# Sequence changes in a nanobody designed against the CyaB peptidase domain

The target was the peptidase C39 domain of CyaB, the cyclolysin secretion/processing ATP-binding protein of Bordetella pertussis.

Target sequence: QCASVPDSGLLCLVMLARYHGLAADPEQLRHEFAEQAFCSETIQLAARRVGLKVRRHRPAPARLPRAPLPAIALDRQGGYFVLARFEPGADQAVLIQRPGQAPARLGQAEFEALWAGELLLC

Starting nanobody (VHH), numbered sequentially and not by an antibody scheme: QVQLVETGGGLVQPGGSLRLSCTASGFTISDAFMNWVRQAPGKGLEWLSSIIGPGGTTLYADSVKGRFTISRDNAKNTLYLQMNSLQPDDTAVYFCAKLGLSREEAFRVYWGQGTQVTVSS

Predicted starting complex, target first:
């Protein structure tokens, strides 16, 4: 239910770990957690194994610009993507990285349509 | 100085095969998230495949699953895309891309110049 794209939560965790200079091997993590989907709880457990402390949040939209980014974000289809940063500029674009896709630059309306309101923050 | 250079494109008949190569310099390919992406005439970028990390985990877009195979030769610091059963709608410029995940790179994508693949009878 929580991960409609195979391993999207796992792959987002690997990207976040690499950003923080930590080793994370998707095959090793998949093996260690093989019977579990990479939902929020499993992502948090796996994060500890690679040296990250990750907490689940549901911030109000007004507080979102203060969030420590990059973060793992839940989409409305039950998959996960990386919320990488807010772009400087008047259009307030949002840079995201979905596993297995090119990076995307979204406007606020597109982002709100995609994002389910949950982040996993470091 | 991250550099990516694609080779191996060309003209091929429908049903044919090509192998693309991408030689990387300025970083170690086995440590990176490496991607193949294409752009058909008048269309946007379409992600095709990724290979990531020392374990070599691979991912494929549904449109190419079963026909295309991503691989790498870590000793040569080279990424490959084997393309089989090519059809006219595979005609595109094919790009090798690195996703930069360090703090300094901040999810920047590094692109090669691309190599043209044309599938035509």
């Amino acid at each position: 239910q929580c991960a409609s794209v195979p391993d999207s939560g796992l792959l987002c965790l690997v990207m976040l770990a690499r950003y923080h200079g930590l080793a994370a091997d998707p095959e090793q993590l998949r093996h260690e957690f093989a019977e579990q989907a990479f939902c929020s709880e499993t992502i948090q457990l796996a994060a500890r194994r690679v040296g990250l402390k990750v907490r689940r949040h549901r911030p109000a939209p007004a507080r979102l610009p203060r969030a420590p980014l990059p973060a793992i974000a839940l989409d409305r289809q039950g998959g996960y993507f990386v919320l990488a940063r807010f772009e400087p500029g008047a259009d307030q674009a949002v840079l995201i990285q979905r596993p297995g896709q090119a990076p995307a630059r979204l406007g606020q309306a597109e982002f709100e349509a995609l994002w389910a309101g949950e982040l996993l923050l470091c | 100085q991250v550099q990516l250079v694609e080779t191996g494109g060309g003209l091929v008949q429908p049903g044919g095969s090509l192998r693309l190569s991408c030689t990387a310099s300025g970083f170690t390919i086995s440590d990176a998230f490496m991607n193949w992406v294409r752009q058909a005439p008048g269309k946007g970028l379409e992600w095709l495949s990724s290979i990531i990390g020392p374990g070599g985990t691979t991912l494929y877009a549904d449109s190419v699953k079963g026909r295309f195979t991503i691989s790498r030769d870590n000793a040569k610091n080279t990424l490959y895309l084997q393309m089989n059963s090519l059809q006219p709608d595979d005609t595109a410029v094919y790009f090798c891309a690195k996703l930069g995940l360090s703090r300094e790179e901040a999810f920047r994508v590094y692109w090669g110049q691309g190599t043209q693949v044309t599938v035509s009878s």

Every structure and outcome reported here was a computed prediction, not a laboratory measurement.

1. When G55→S/V109→Y was introduced into the starting design, predicted binding improved. In CDR2, G55 had only grazed target D25, whereas the serine hydrogen-bonded to it. In CDR3, the tyrosine kept the valine's contact with target P103 and also reached target strand residue Q97, offering it both a ring to lie against and a hydrogen bond. Elsewhere, binder G53 gained a backbone hydrogen bond to target R18, and binder W111 met target P103. Either change could have supplied the gain, and both were carried forward.

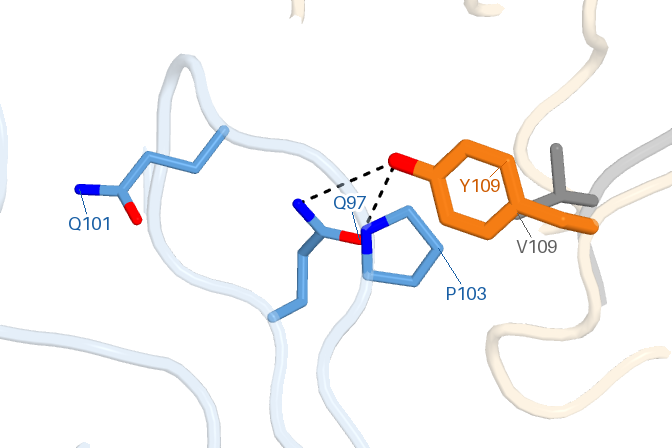
V109→Y beside target Q97, Q101 and P103, with the old side chain in gray, the new one in orange and target residues in blue. Here and below, any dashes link polar atoms that lie close in one sampled model; the text goes by what most predictions agree on, which may be fewer bonds.

2. With L101→W/R103→M in the binder, predicted affinity fell sharply. In CDR3, L101 had rested on target helix residues M15 and R18, while R103 had lain against target Y19 and hydrogen-bonded to H20. The variant could not be placed reliably on the target and was dropped. Tryptophan may have been too bulky for the leucine's site, although its effect was not separated from that of the methionine.

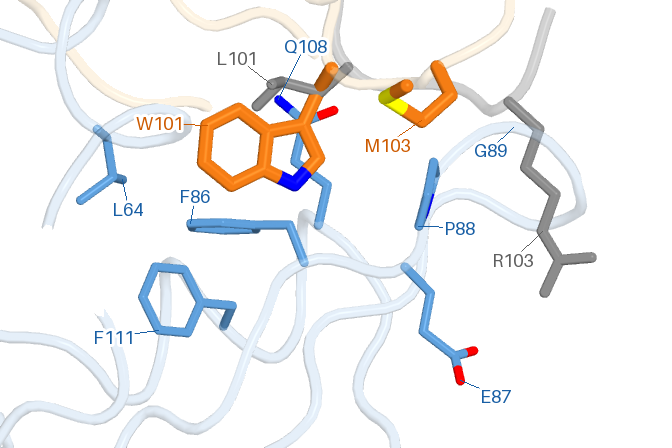
L101→W/R103→M, with the previous binder overlaid on the new pose and target residues including L64, F86 and F111.

3. Incorporating I52→F/Y109→V was predicted to leave affinity about the same. In CDR2, I52 had only brushed target L11 and R18, and the larger phenylalanine settled against target L11 and P26. Valine at binder position 109 retained target P103 but lost Q97. The bond from binder G53 to target R18 also disappeared, while binder W47 and L99 gained contact with target A102 and M15, respectively. Added nonpolar contact may have offset the losses. Neither change was kept.

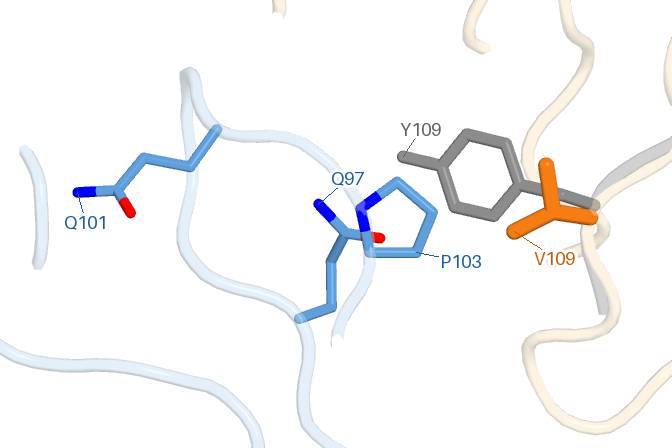
Y109→V with target Q97, Q101 and P103.

4. When P54→D/Y109→Q was introduced into the best design so far, modelled binding weakened slightly. In CDR2, P54 had been marginally in touch with target R18, and D54 instead formed a backbone hydrogen bond to target D25. Although glutamine can form hydrogen bonds, binder Q109 kept only the contact with target P103 and did not engage Q97. The contacts gained by binder G53 and W111 in round 1 were lost too. New ones from binder F33, W47 and I52 may have limited the cost, but the pair was discarded.

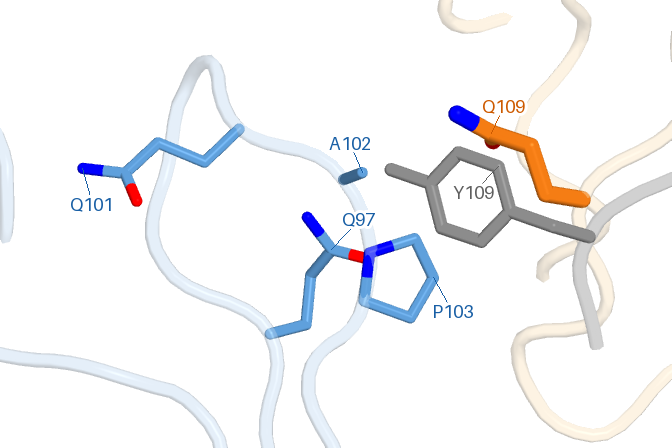
Y109→Q with target Q97, Q101, A102 and P103.

5. With L99→N/L101→I/R103→Y in the binder, computed affinity dropped steeply. These CDR3 positions had contacted target Q97 through L99, target M15 and R18 through L101, and target Y19 and H20 through R103. No dependable bound arrangement emerged afterwards. A polar amide in place of one leucine, or a β-branched side chain in place of the other, could have spoiled the fit, but no single change could be blamed. None was retained.

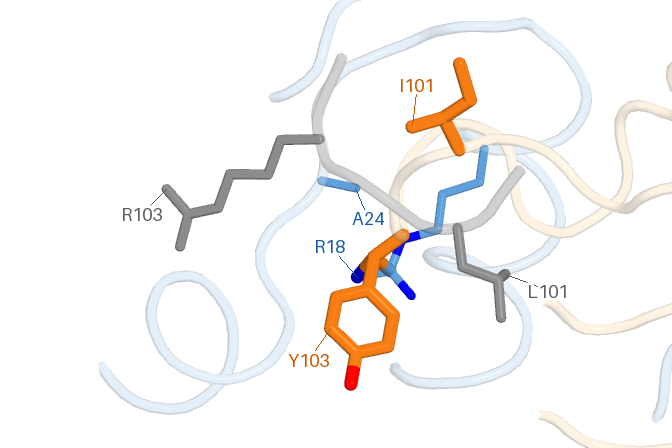
L101→I/R103→Y near target R18 and A24, with the previous binder overlaid on the new pose.

6. Incorporating P54→G/R103→P gave a slight boost in predicted affinity. Binder G54, like the proline before it, hardly reached target R18. The new CDR3 proline stayed against target Y19 but could not supply the arginine's hydrogen bond to H20, and binder S55 lost its bond to target D25. The contacts therefore did not explain the gain, which may have reflected altered loop flexibility. Both changes were carried forward.

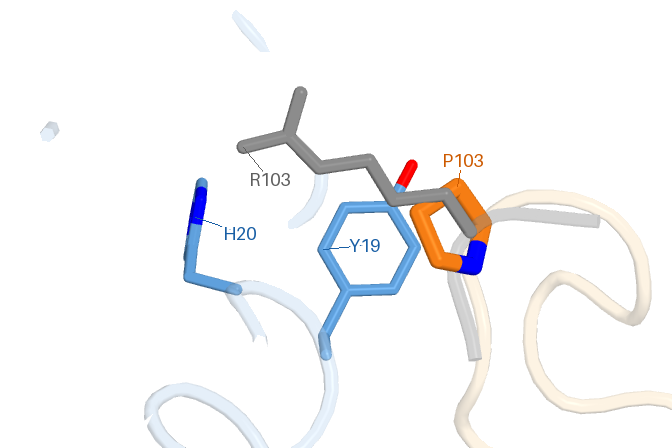
Binder R103→P with target Y19 and H20.

7. When G56→S/P103→R was introduced into the best design so far, predicted binding was essentially unchanged. CDR2 position 56 made no lasting target contact as either glycine or serine. The arginine lay against target Y19, as the proline had, and restored the hydrogen bond to target H20. Together with round 6, this suggested that the bond contributed little. The changes were not adopted.

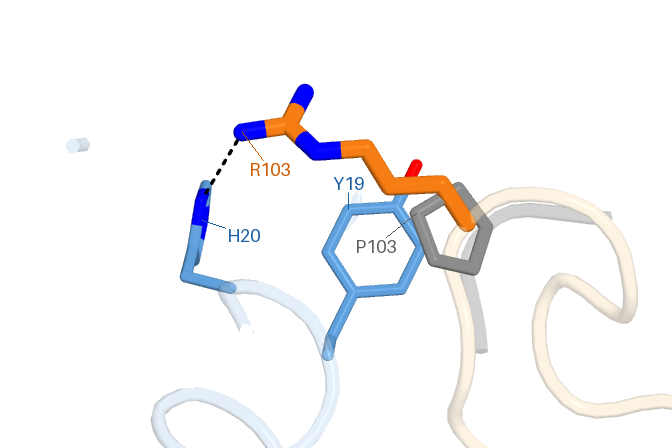
Binder P103→R with target Y19 and H20.

8. With P103→R/Y109→V in the binder, expected affinity fell. Binder position 103 remained on target Y19, while V109 kept target P103 but gave up the tyrosine's hydrogen bond and packing with Q97. Binder W111 also left target P103, CDR2 contacts shifted around target P26 and E27, and binder L101 gained a backbone bond to target Y19. Because P103→R had been part of a neutral pair in round 7, removal of the tyrosine was the likelier cause, this time without F52 as possible compensation. The pair was dropped.

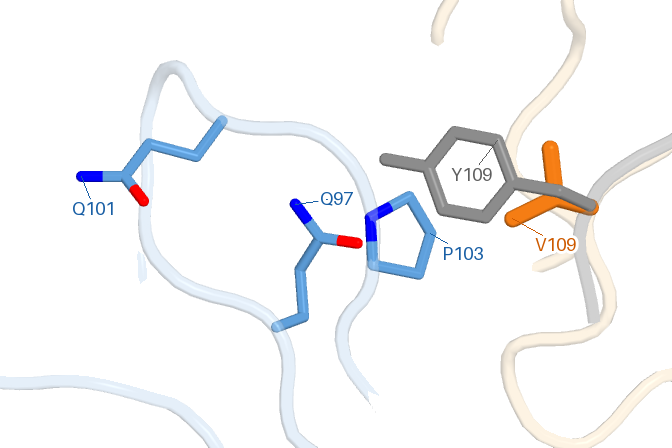
Y109→V shown beside target Q97, Q101 and P103.

9. Incorporating S102→T/A106→P greatly reduced predicted affinity. In CDR3, S102 had only skimmed target Y19, and A106 had made a backbone hydrogen bond to target strand residue R85. The variant had no trustworthy position on the target and was set aside. Proline restricts the backbone and lacks an amide hydrogen, so it may have disrupted the approach to the strand, though a contribution from the threonine was not excluded.

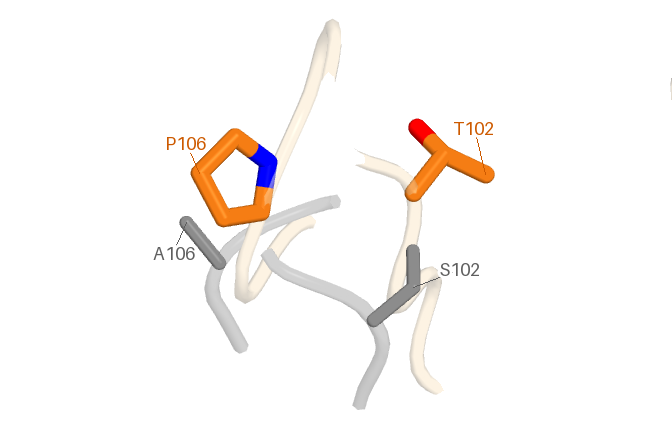
S102→T/A106→P, with the previous binder overlaid on the new pose.

10. When S30→D/L101→F was introduced into the best design so far, modelled binding was much weaker. CDR1 position 30 had no stable target contact before or after. F101 still met target M15 and R18, but binder F33 lost target M15, binder W47 lost target Q101, and binder L99 lost target Q97. New CDR2 contacts with target D25 and P26 did not make up the difference. The rigid ring plausibly displaced the surrounding interface, although an effect of the added negative charge remained possible. Neither change was kept.

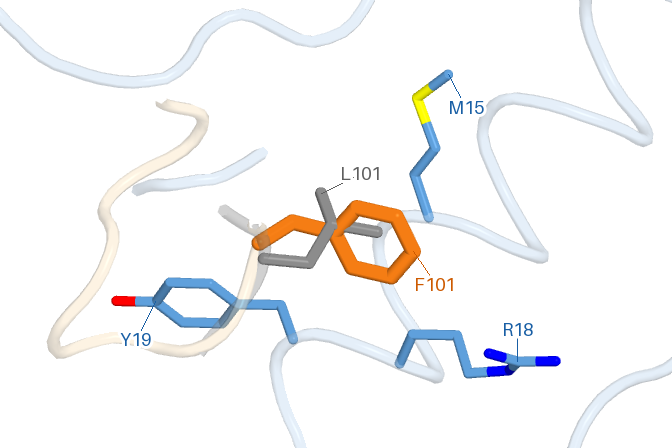
L101→F with target M15, R18 and Y19.

11. With T57→Y/P103→M in the binder, predicted affinity declined. In CDR2, T57 had rested on target P26, whereas the tyrosine spread over target L11, P26 and E27 and hydrogen-bonded to D7 and R30. Binder M103 touched target H20 as well as Y19. Despite these and other gains, binder Y109 lost its hold on target Q97, and binder G53 lost its bond to target R18. The lost interactions may have been worth more than the new ones, and the variant was discarded.

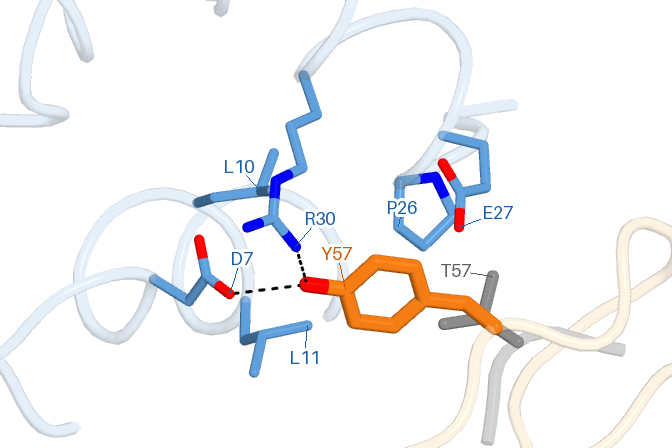
T57→Y with target D7, L10, L11, P26, E27 and R30.

12. Incorporating T57→R/Y109→S caused a large loss of computed affinity. Binder T57 had contacted target P26, and binder Y109 had spanned target Q97 and P103. The new complex was too uncertain for contacts to be assigned. Serine was probably too short to do the tyrosine's work, and arginine may have fitted poorly despite the acidic target residues near P26. The pair was not retained.

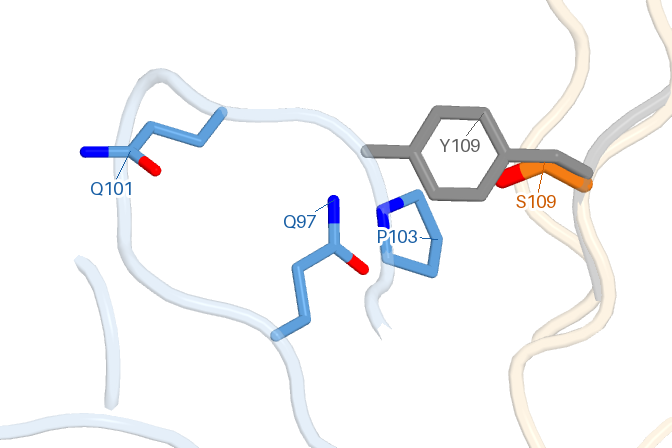
Y109→S with target Q97, Q101 and P103.

13. When S30→G/F33→W/P103→R was introduced into the best design so far, predicted binding improved. In CDR1, F33 had contacted target M15, and the broader tryptophan ring covered both V14 and M15 on the target helix. Binder L99 also gained contact with M15. Binder position 30 still made no lasting contact, and position 103 stayed on target Y19. Fuller coverage of the nonpolar helix face was the most plausible explanation, although the tryptophan was not tested alone. All three changes were carried forward.

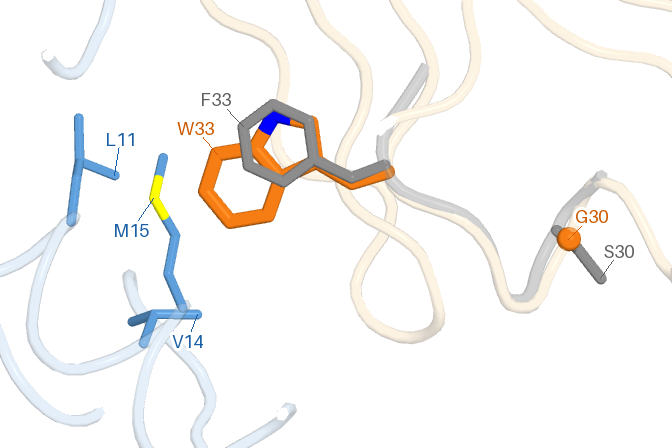
S30→G/F33→W with target L11, V14 and M15.

14. With L101→P/R103→F in the binder, expected affinity fell by a wide margin. Binder L101 had lain against target M15 and R18, and binder R103 against target Y19, but no credible placement was found for the variant. Proline would both shorten the leucine's reach and constrain CDR3, which might account for the result, though the phenylalanine could also have contributed. Both changes were dropped.

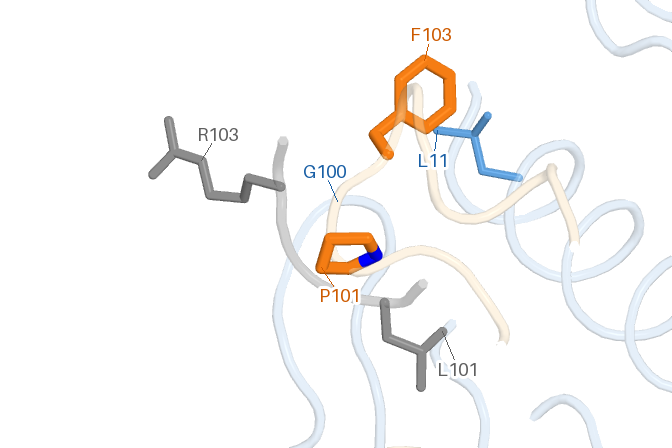
L101→P/R103→F near target L11 and G100, with the previous binder overlaid on the new pose.

15. Incorporating L101→Y/F107→Y was predicted to reduce affinity severely. Binder L101 had covered target M15 and R18, while F107, also in CDR3, had occupied a largely nonpolar pocket formed by target M15, Y19, P70, V82 and A84. The variant's binding geometry could not be determined with confidence. A hydroxyl may have been costly to bury in that pocket, but aromatic residues at position 101 had already accompanied large losses, so the role of F107→Y remained unresolved. Neither change was adopted.

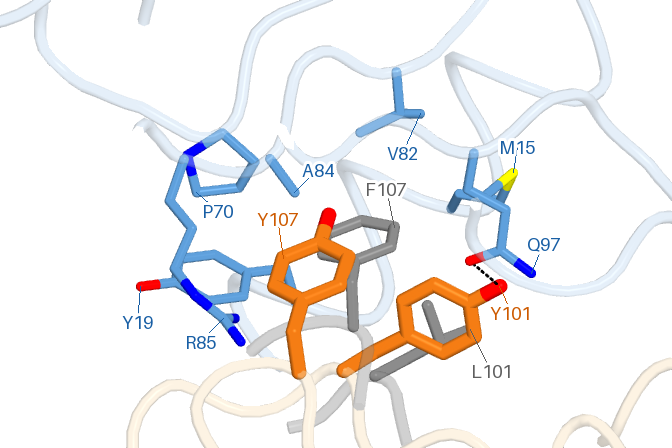
L101→Y/F107→Y with target residues including M15, Y19, P70, V82 and A84.

16. When W33→F/A106→G was introduced into the best design so far, modelled binding weakened greatly. Whereas binder W33 had covered target V14 and M15, the phenylalanine only grazed M15 and R18. Binder G106 lost the alanine's backbone hydrogen bond to target R85, perhaps because glycine loosened the loop. Binder L99 and T57 also lost their packing, although binder D31 and I52 gained contacts around target R18. Earlier best designs had carried F33, so the glycine may have contributed substantially. The pair was discarded.

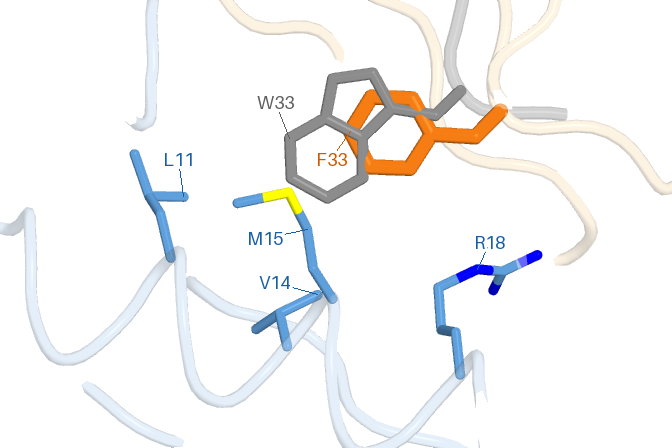
W33→F with target L11, V14, M15 and R18.

The best design overall came from round 13. It differed from the start by S30→G/F33→W/P54→G/G55→S/V109→Y and was predicted to bind far better, with a confidently modelled interface.

Final sequence: QVQLVETGGGLVQPGGSLRLSCTASGFTIGDAWMNWVRQAPGKGLEWLSSIIGGSGTTLYADSVKGRFTISRDNAKNTLYLQMNSLQPDDTAVYFCAKLGLSREEAFRYYWGQGTQVTVSS

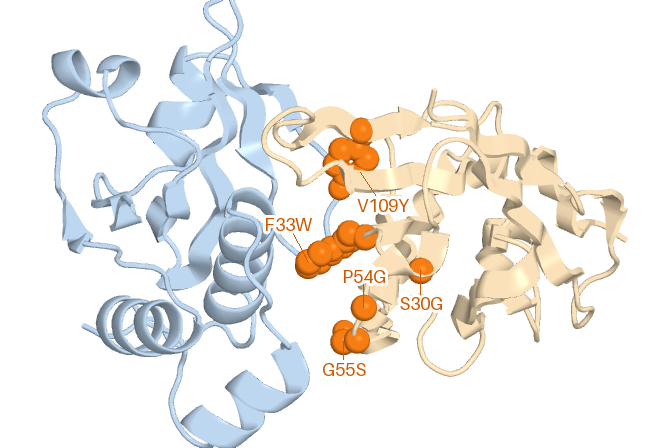
The final complex, with the target in pale blue, the binder in pale orange and side chains that differ from the start as orange spheres.

Overall, the predictions favored a binder that surrounded target M15 with well-fitted nonpolar side chains: tryptophan at binder position 33, leucines at 99 and 101, and phenylalanine at 107 in the adjoining pocket. They also favored tyrosine at 109, spanning target Q97 and P103, and backbone hydrogen bonds from binder A106 to target R85 and from binder G53 to target R18. Around this core, binder T57 met target P26 and E27, binder L59 met target L11, and framework residues L45, W47 and W111 lay along the target loop from G100 to P103. Binder position 103 accepted either arginine or proline against target Y19.

The predictions disfavored every variant that replaced binder L101, put proline or glycine at 106, or placed tyrosine or arginine at 57. Smaller residues at 109 at best broke even. Because changes were always made in combination, these preferences remained inferences, but they suggested that preserving the fit of the core mattered more than adding contacts at its edge.